# Minibinder replacements against a Ligilactobacillus diphosphokinase

The target was 2-amino-4-hydroxy-6-hydroxymethyldihydropteridine diphosphokinase from Ligilactobacillus.

Target sequence: MKEINIVYLSLGTNLGNKVLNLKKIIKAFEDDPQIEILKKSSVFETSPVGGIEQDNFYNMVIKICTTYSPNELLKVIHLIEKQLKRIRNIRWGPRTADIDMLTFNNQEISTSCLKIPHPEMLNRLFVLKPLLEITHSAFYSYEKLKQAEKKILQNDDQKIINKGALK

Starting binder, 85 residues: DNEILKELIDEGYSPRTISYIYYLFKLKKAFLELIKKIKSPELRKKAKEKFLKAKKELGKMNPQEQKDFYKEQKKKIEEEIKKLQ

Predicted starting complex, target first:
């Protein structure tokens, strides 16, 4: 039997019908026979960094189990992102679908194509909030996640609004 | 493999849920083998619908029922594959 892996993914979108975009990403994963979604966070709305000309992001985190290797899963992610980009016009170099692999089991991976844990995981409130919502004290680095969130809330003006479950 | 399932136990997933994941992936593999052999897009869609119904049923079962259900479904899938050959 192929190895079953636990993966946390960050999903984001700031273009078009954001709820619909997240639903399409979820459906693409649900339709994959090698992927099963175990948990979905609430959807969080965040302001884009560096400008008001971009629309706000909707972000969420999902926990999946999969028989894909890290590189195979990365290929699946890239395919989903391309498919959703093709449905959108490319007017804004953005973000119909942004899918980031946050963790893959408790592995550390550092290749030219993939860095796990994701290097910005501890720096982004739009990752930390939904990730903390669906993790627990046994999760790898749970205390680091809580400390990073506390630091951002004290020292950084990242704004975030909980929009509730993806409907 | 057993290490990842052990991690799910440590996270507090019930034996029923862990058994569900185990048999779900075995069922997915069997259905994927069938779907690959179906040429008609309409029949592929019907096979995917059958998988989704089977998944829902599996989720309602205890571990022994899940095992028996998987055996029954795999047998039906193997029979369907023989008809396509």
């Amino acid at each position: 039997m192929k190895e079953i892996n636990i993966v946390y993914l960050s999903l984001g979108t700031n273009l078009g019908n954001k709820v619909l975009n997240l639903k399409k990403i979820i459906k693409a994963f649900e339709d994959d026979p090698q992927i099963e979604i175990l948990k979905k966070s609430s959807v969080f709305e965040t302001s884009p960094v560096g400008g008001i000309e971009q629309d706000n992001f909707y972000n969420m985190v999902i926990k999946i189990c999969t028989t894909y290797s890290p590189n195979e899963l990365l290929k699946v992610i890239h395919l989903i992102e391309k498919q959703l980009k093709r449905i959108r016009n490319i007017r804004w170099g953005p973000r119909t679908a942004d899918i980031d692999m946050l963790t893959f089991n408790n592995q550390e991976i550092s290749t030219s194509c993939l860095k796990i844990p994701h290097p910005e995981m501890l720096n982004r409130l739009f990752v930390l909030k939904p990730l903390l919502e669906i993790t627990h004290s046994a999760f790898y680095s749970y205390e680091k996640l809580k400390q990073a969130e506390k630091k951002i809330l004290q020292n950084d003006d990242q704004k975030i609004i909980n929009k509730g479950a993806l409907k | 493999d057993n290490e990842i399932l052990k991690e799910l136990i440590d996270e507090g997933y019930s034996p029923r849920t862990i058994s569900y994941i185990y048999y779900l992936f075995k069922l997915k593999k069997a259905f994927l083998e069938l779907i690959k052999k179906i040429k008609s897009p309409e029949l592929r869609k019907k096979a995917k619908e059958k998988f989704l119904k089977a998944k829902k049923e599996l989720g309602k079962m205890n571990p022994q029922e899940q095992k028996d259900f998987y055996k029954e479904q795999k047998k039906k899938i193997e029979e369907e594959i023989k008809k396509l050959q």

All structures and effects on binding described here were computed predictions, not measurements.

## K53→A

Replacing K53 in the binder's third helix made no appreciable difference to predicted binding. Neither lysine nor alanine kept a steady contact with the target, so trimming the side chain apparently cost the interface nothing. The starting design remained the baseline.

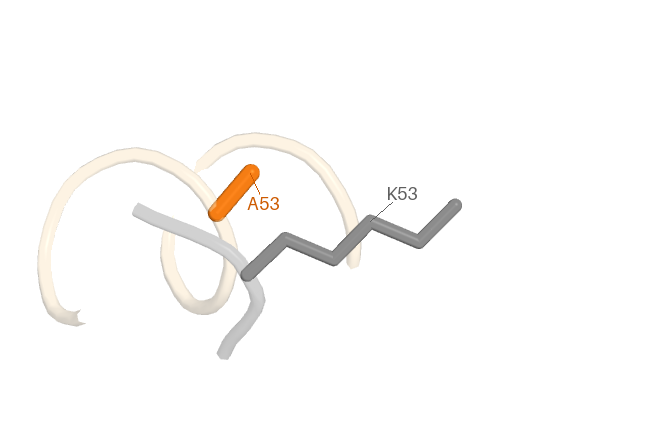
K53→A, with no target residue near enough to draw; the close-ups show old side chains in gray, new ones in orange and target residues in blue. Dashes in these pictures mark polar contacts in a single prediction; the description keeps to bonds found in a majority of the models.

## I21→K

The predicted effect of I21→K, in the binder's second helix, was negative. Isoleucine had rested against target L38, whereas the lysine mutant could not be placed on the target with confidence. A charged, flexible side chain was probably a poor partner for that leucine. I21 stayed.

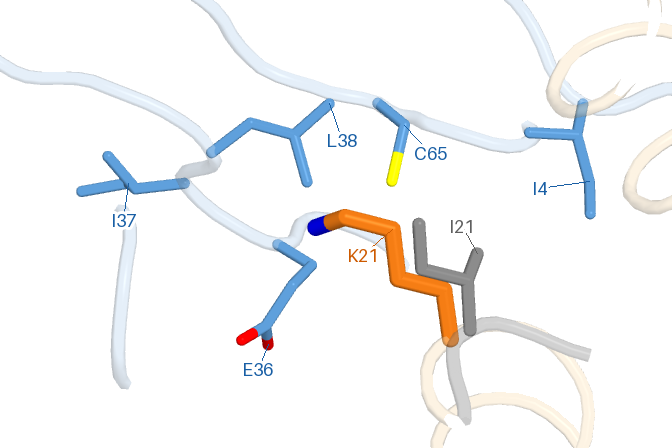
I21→K laid onto the earlier design's pose, near target I4, E36, I37, L38 and C65.

## E7→Q

In the binder's first helix, E7→Q was predicted to strengthen binding. Glutamate had only grazed target N106, and glutamine only grazed target I6. The replacement removed a negative charge with little change in size, but such faint contacts did not explain the gain. This mutant became the baseline.

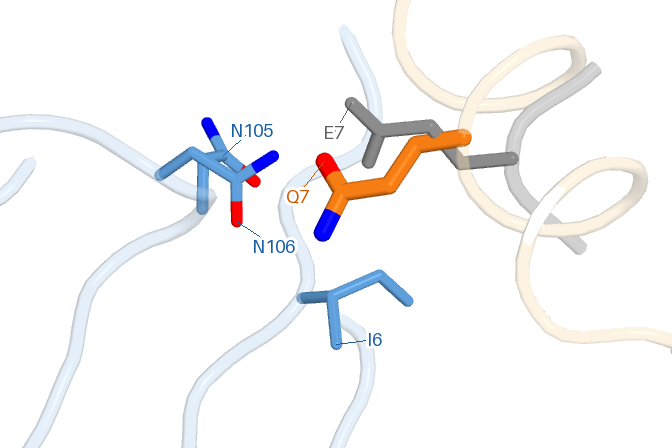
E7→Q beside target I6, N105 and N106.

## F25→L

F25→L had a negative predicted effect. From the second helix, the phenylalanine ring had lain against target I4, Q34, E36, C65, T66 and T67. With leucine, the binding pose became uncertain. Although still hydrophobic, leucine is smaller and lacks a flat face, so it may have covered this broad patch less well. The baseline kept F25.

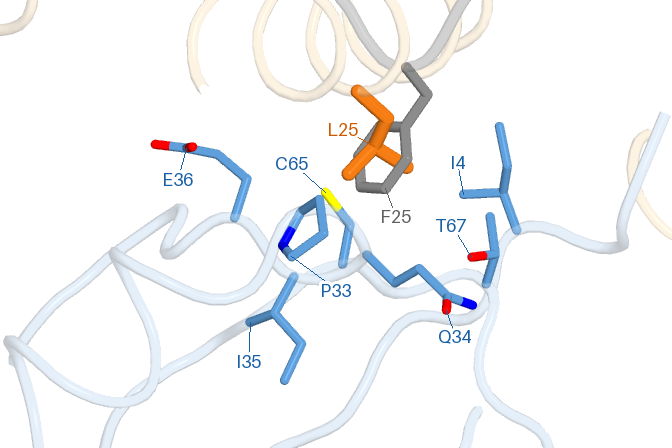
F25→L with target I4, P33, Q34, I35, E36, C65 and T67.

## Y13→Q

Y13→Q, in the loop between the binder's first two helices, was predicted to weaken binding greatly. Tyrosine had formed a hydrogen bond with target K63, and the mutant had no dependable pose. Glutamine can also form hydrogen bonds, but it may have lacked the reach and rigidity that the ring supplied. The replacement was dropped.

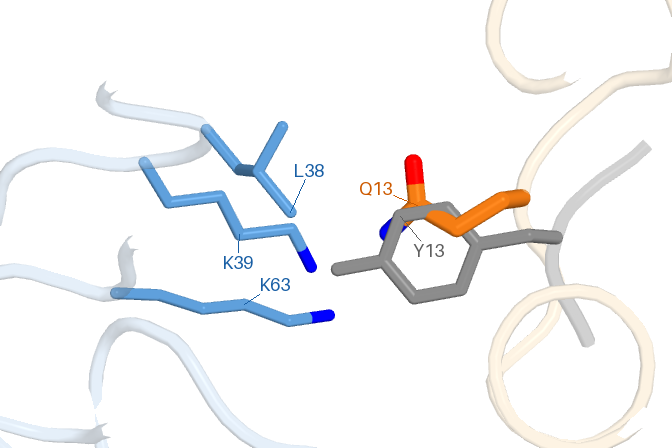
Y13→Q near target L38, K39 and K63.

## F25→Y

For F25→Y, the predicted effect was negative. The phenylalanine's packing across target I4, Q34, E36 and C65 through T67 gave way to an uncertain pose. Tyrosine kept the ring but added a hydroxyl, which needs room and, if buried, a polar partner. Together with the leucine mutant, this suggested a site matched closely to phenylalanine, which was retained.

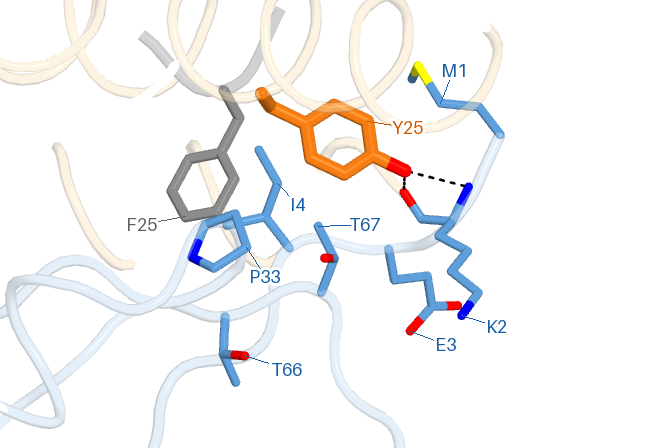
F25→Y with target M1, K2, E3, I4, P33, T66 and T67.

## L8→I

A large loss of predicted binding followed L8→I in the first helix. In the baseline, leucine made only light contact with target I6, yet the isoleucine mutant could not be positioned reliably. That contact hardly accounted for the size of the effect. Isoleucine branches closer to the backbone and might have disturbed the helix or its packing within the binder. L8 was kept.

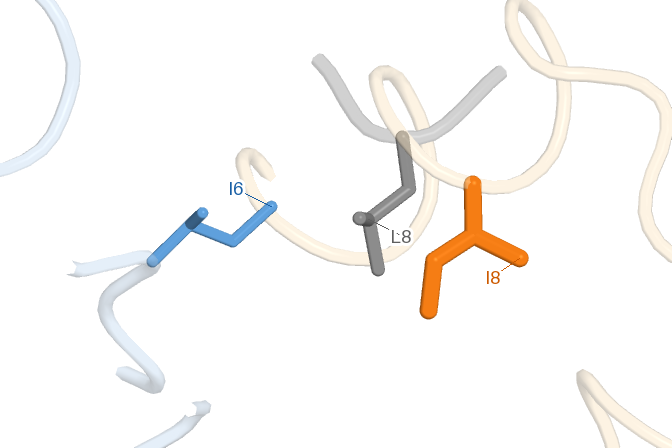
L8→I beside target I6.

## I21→L

I21→L was predicted to weaken binding. Leucine packed against target C65 instead of L38, and binder residues I4 and F25 both lost contact with target I4. Since lysine had also fared worse here, the site seemed to need isoleucine's particular shape as well as its hydrophobicity. The baseline was unchanged.

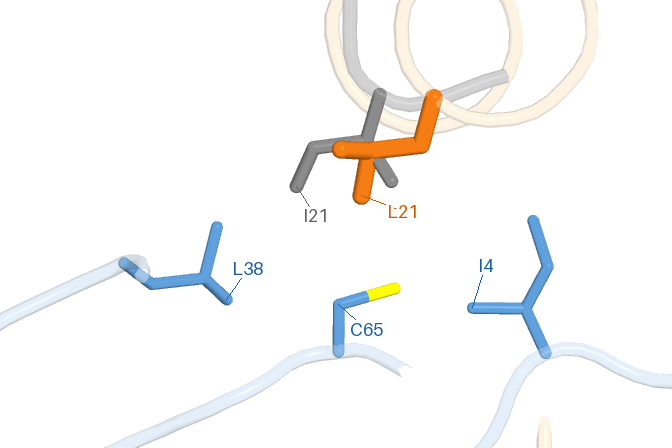
I21→L with target I4, L38 and C65.

## E11→I

The first-helix replacement E11→I came out negative for predicted binding. Glutamate had formed a salt bridge with target K63, which isoleucine cannot do, and the mutant's placement was uncertain. Loss of that charge pairing was a plausible cause. E11 remained.

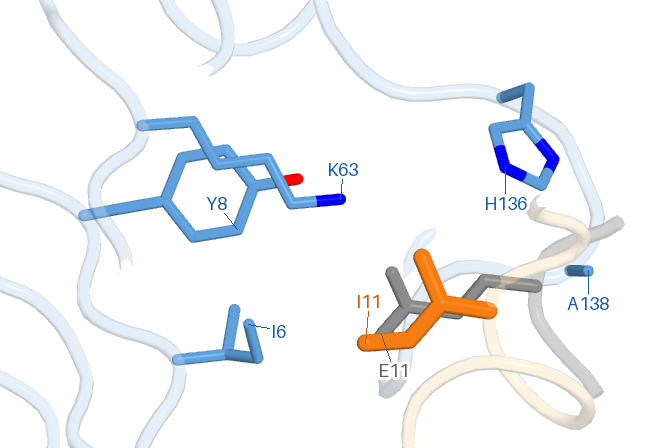
E11→I laid onto the earlier design's pose, near target I6, Y8, K63, H136 and A138.

## K28→L

K28→L, in the second helix, had a strongly positive predicted effect. Lysine had packed against target P33, hydrogen-bonded to the backbone of target I35 and formed a salt bridge with target E36. Leucine gave up those polar interactions and settled against target P33 and Q34.

Other contacts shifted too. Binder Y20 gained packing and a hydrogen bond with target E36, and binder Y13 gained packing against target K39. Meanwhile, binder F25, K26 and L32 lost their packing against target E36, M1 and P33, respectively. A compact nonpolar side chain probably suited the proline's ring and let the binder seat differently, with Y20 supplying a new partner for the target glutamate. This mutant, carrying both Q7 and L28, became the baseline.

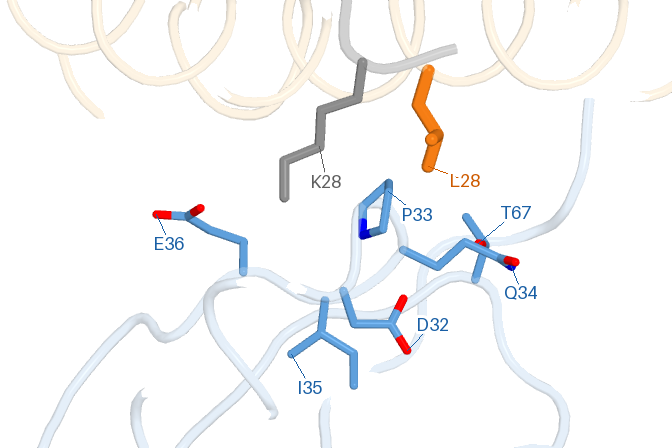
K28→L with target D32, P33, Q34, I35, E36 and T67.

## L28→W

Enlarging the same position with L28→W was predicted to weaken binding. Tryptophan touched target P33 and Q34, just as leucine had. Binder L8, I21 and F25 gained packing against target I6, C65 and Q34, respectively, but binder Y13, F31 and L32 lost theirs with target K39, P33 and Q34. The bulky ring may have displaced its neighbors into a less favorable arrangement. L28 stayed in the baseline.

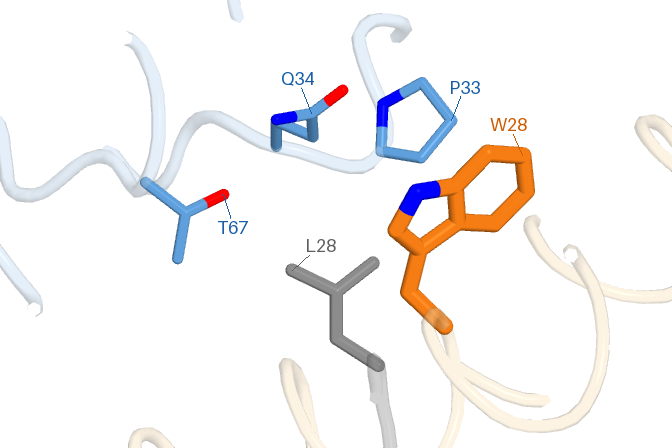
L28→W against target P33, Q34 and T67.

## D1→M

At the binder's N-terminus, D1→M was essentially neutral for predicted binding. Aspartate had packed against target I4 and hydrogen-bonded to its backbone, while methionine kept only the packing. Either the bond contributed little or the nonpolar side chain compensated for it. The replacement was not adopted.

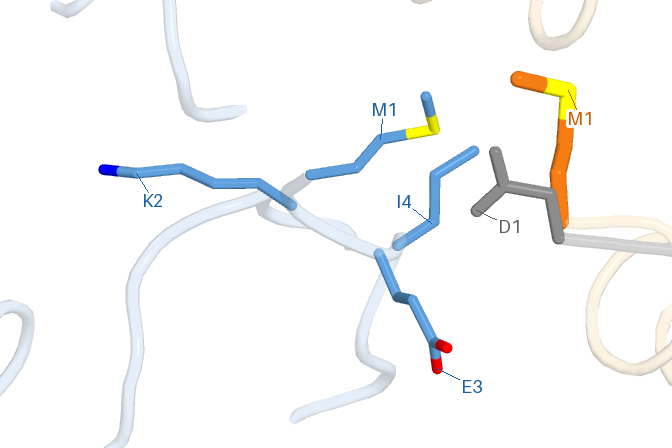
D1→M near target M1, K2, E3 and I4.

## E3→P

Predicted binding hardly changed with E3→P. Neither residue made a lasting contact with the target. Proline often disrupts helices, but it is usually tolerated in the first turn, and this position lay near the start of the binder's first helix. The baseline kept its glutamate.

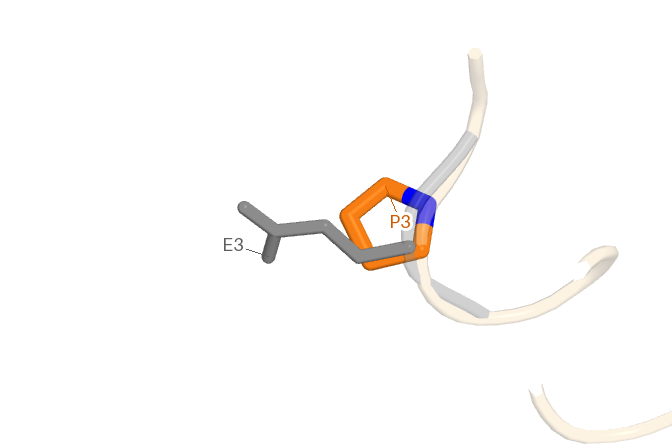
E3→P, with no target residue close enough to be drawn.

## E11→L

The predicted effect of E11→L was strongly negative. In this baseline, glutamate both paired with target K63 and packed against target H136. Leucine preserved the histidine contact but lost the salt bridge, and binder Y13 no longer packed against target K39. Both nonpolar replacements at this position had now fared worse, suggesting that packing could not substitute for the charge. E11 was again retained.

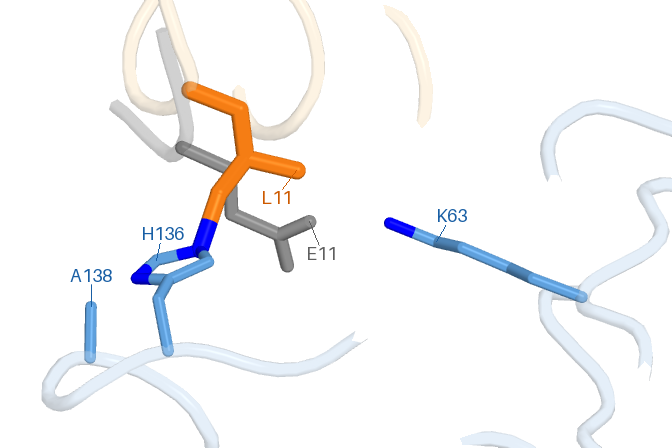
E11→L with target K63, H136 and A138.

## L52→F

L52→F, in the third helix, left predicted binding about level with the baseline. Leucine had packed against target D31 and P33, and phenylalanine reached target D32 as well. However, binder Y20 lost its hydrogen bond to target E36, and binder K55 lost its bond to the backbone of target I35. The extra packing and the lost bonds may have canceled out. L52 was kept.

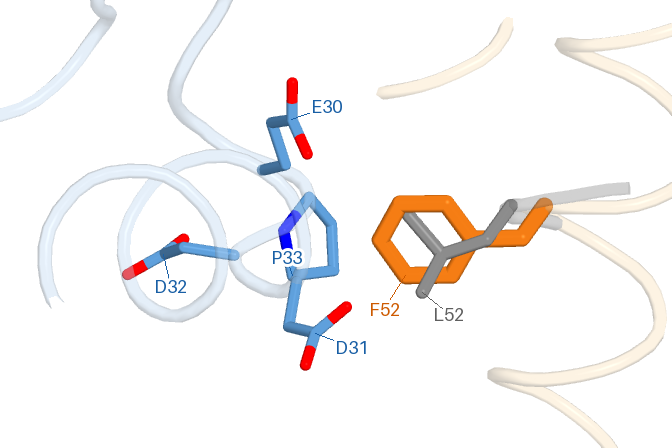
L52→F near target E30, D31, D32 and P33.

## The resulting design

The best design overall carried E7→Q and K28→L. It was predicted to bind far more strongly than the starting binder, and its interface was modeled with confidence.

Final binder: DNEILKQLIDEGYSPRTISYIYYLFKLLKAFLELIKKIKSPELRKKAKEKFLKAKKELGKMNPQEQKDFYKEQKKKIEEEIKKLQ

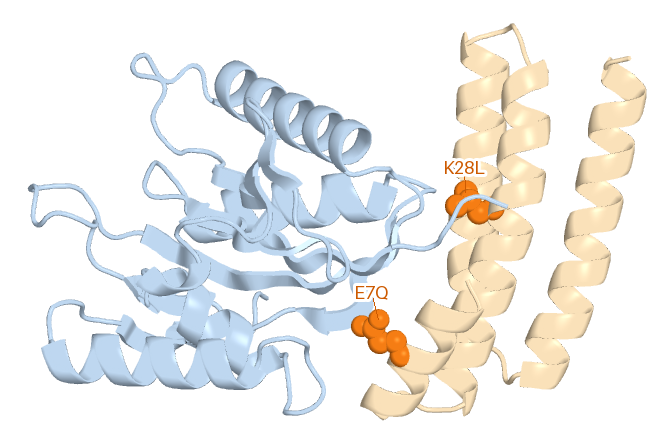
The whole final complex, with the target in pale blue, the binder in pale orange and the side chains changed by E7→Q and K28→L as orange spheres.

## What the predictions favored on this target

The predictions favored closely fitted hydrophobic side chains along the binder's second helix: I21 against target L38, F25 across target I4 and C65 through T67, and L28 against target P33 and Q34. Leucine at position 28 did better than both a lysine with a salt bridge and a larger tryptophan. In the first helix, L8, which ended up against target L38, was much preferred to isoleucine. Glutamine was preferred to glutamate at position 7, for reasons the contacts did not reveal.

Target K63 favored specific polar partners, namely an acidic side chain at binder position 11 and a hydrogen-bonding tyrosine at position 13. In the final model, binder Y20 and K55 engaged target E36, while binder F31, K48, F51 and L52 gathered around target P33. Of these, only L52 was varied, so the importance of the others remained untested.

The changes to avoid, by these predictions, were nonpolar side chains at binder position 11, glutamine at 13, a positive charge at 21, extra bulk at 28, and even conservative swaps at 8, 21 and 25. Positions 1, 3, 52 and 53 tolerated the replacements tried but offered no predicted gain.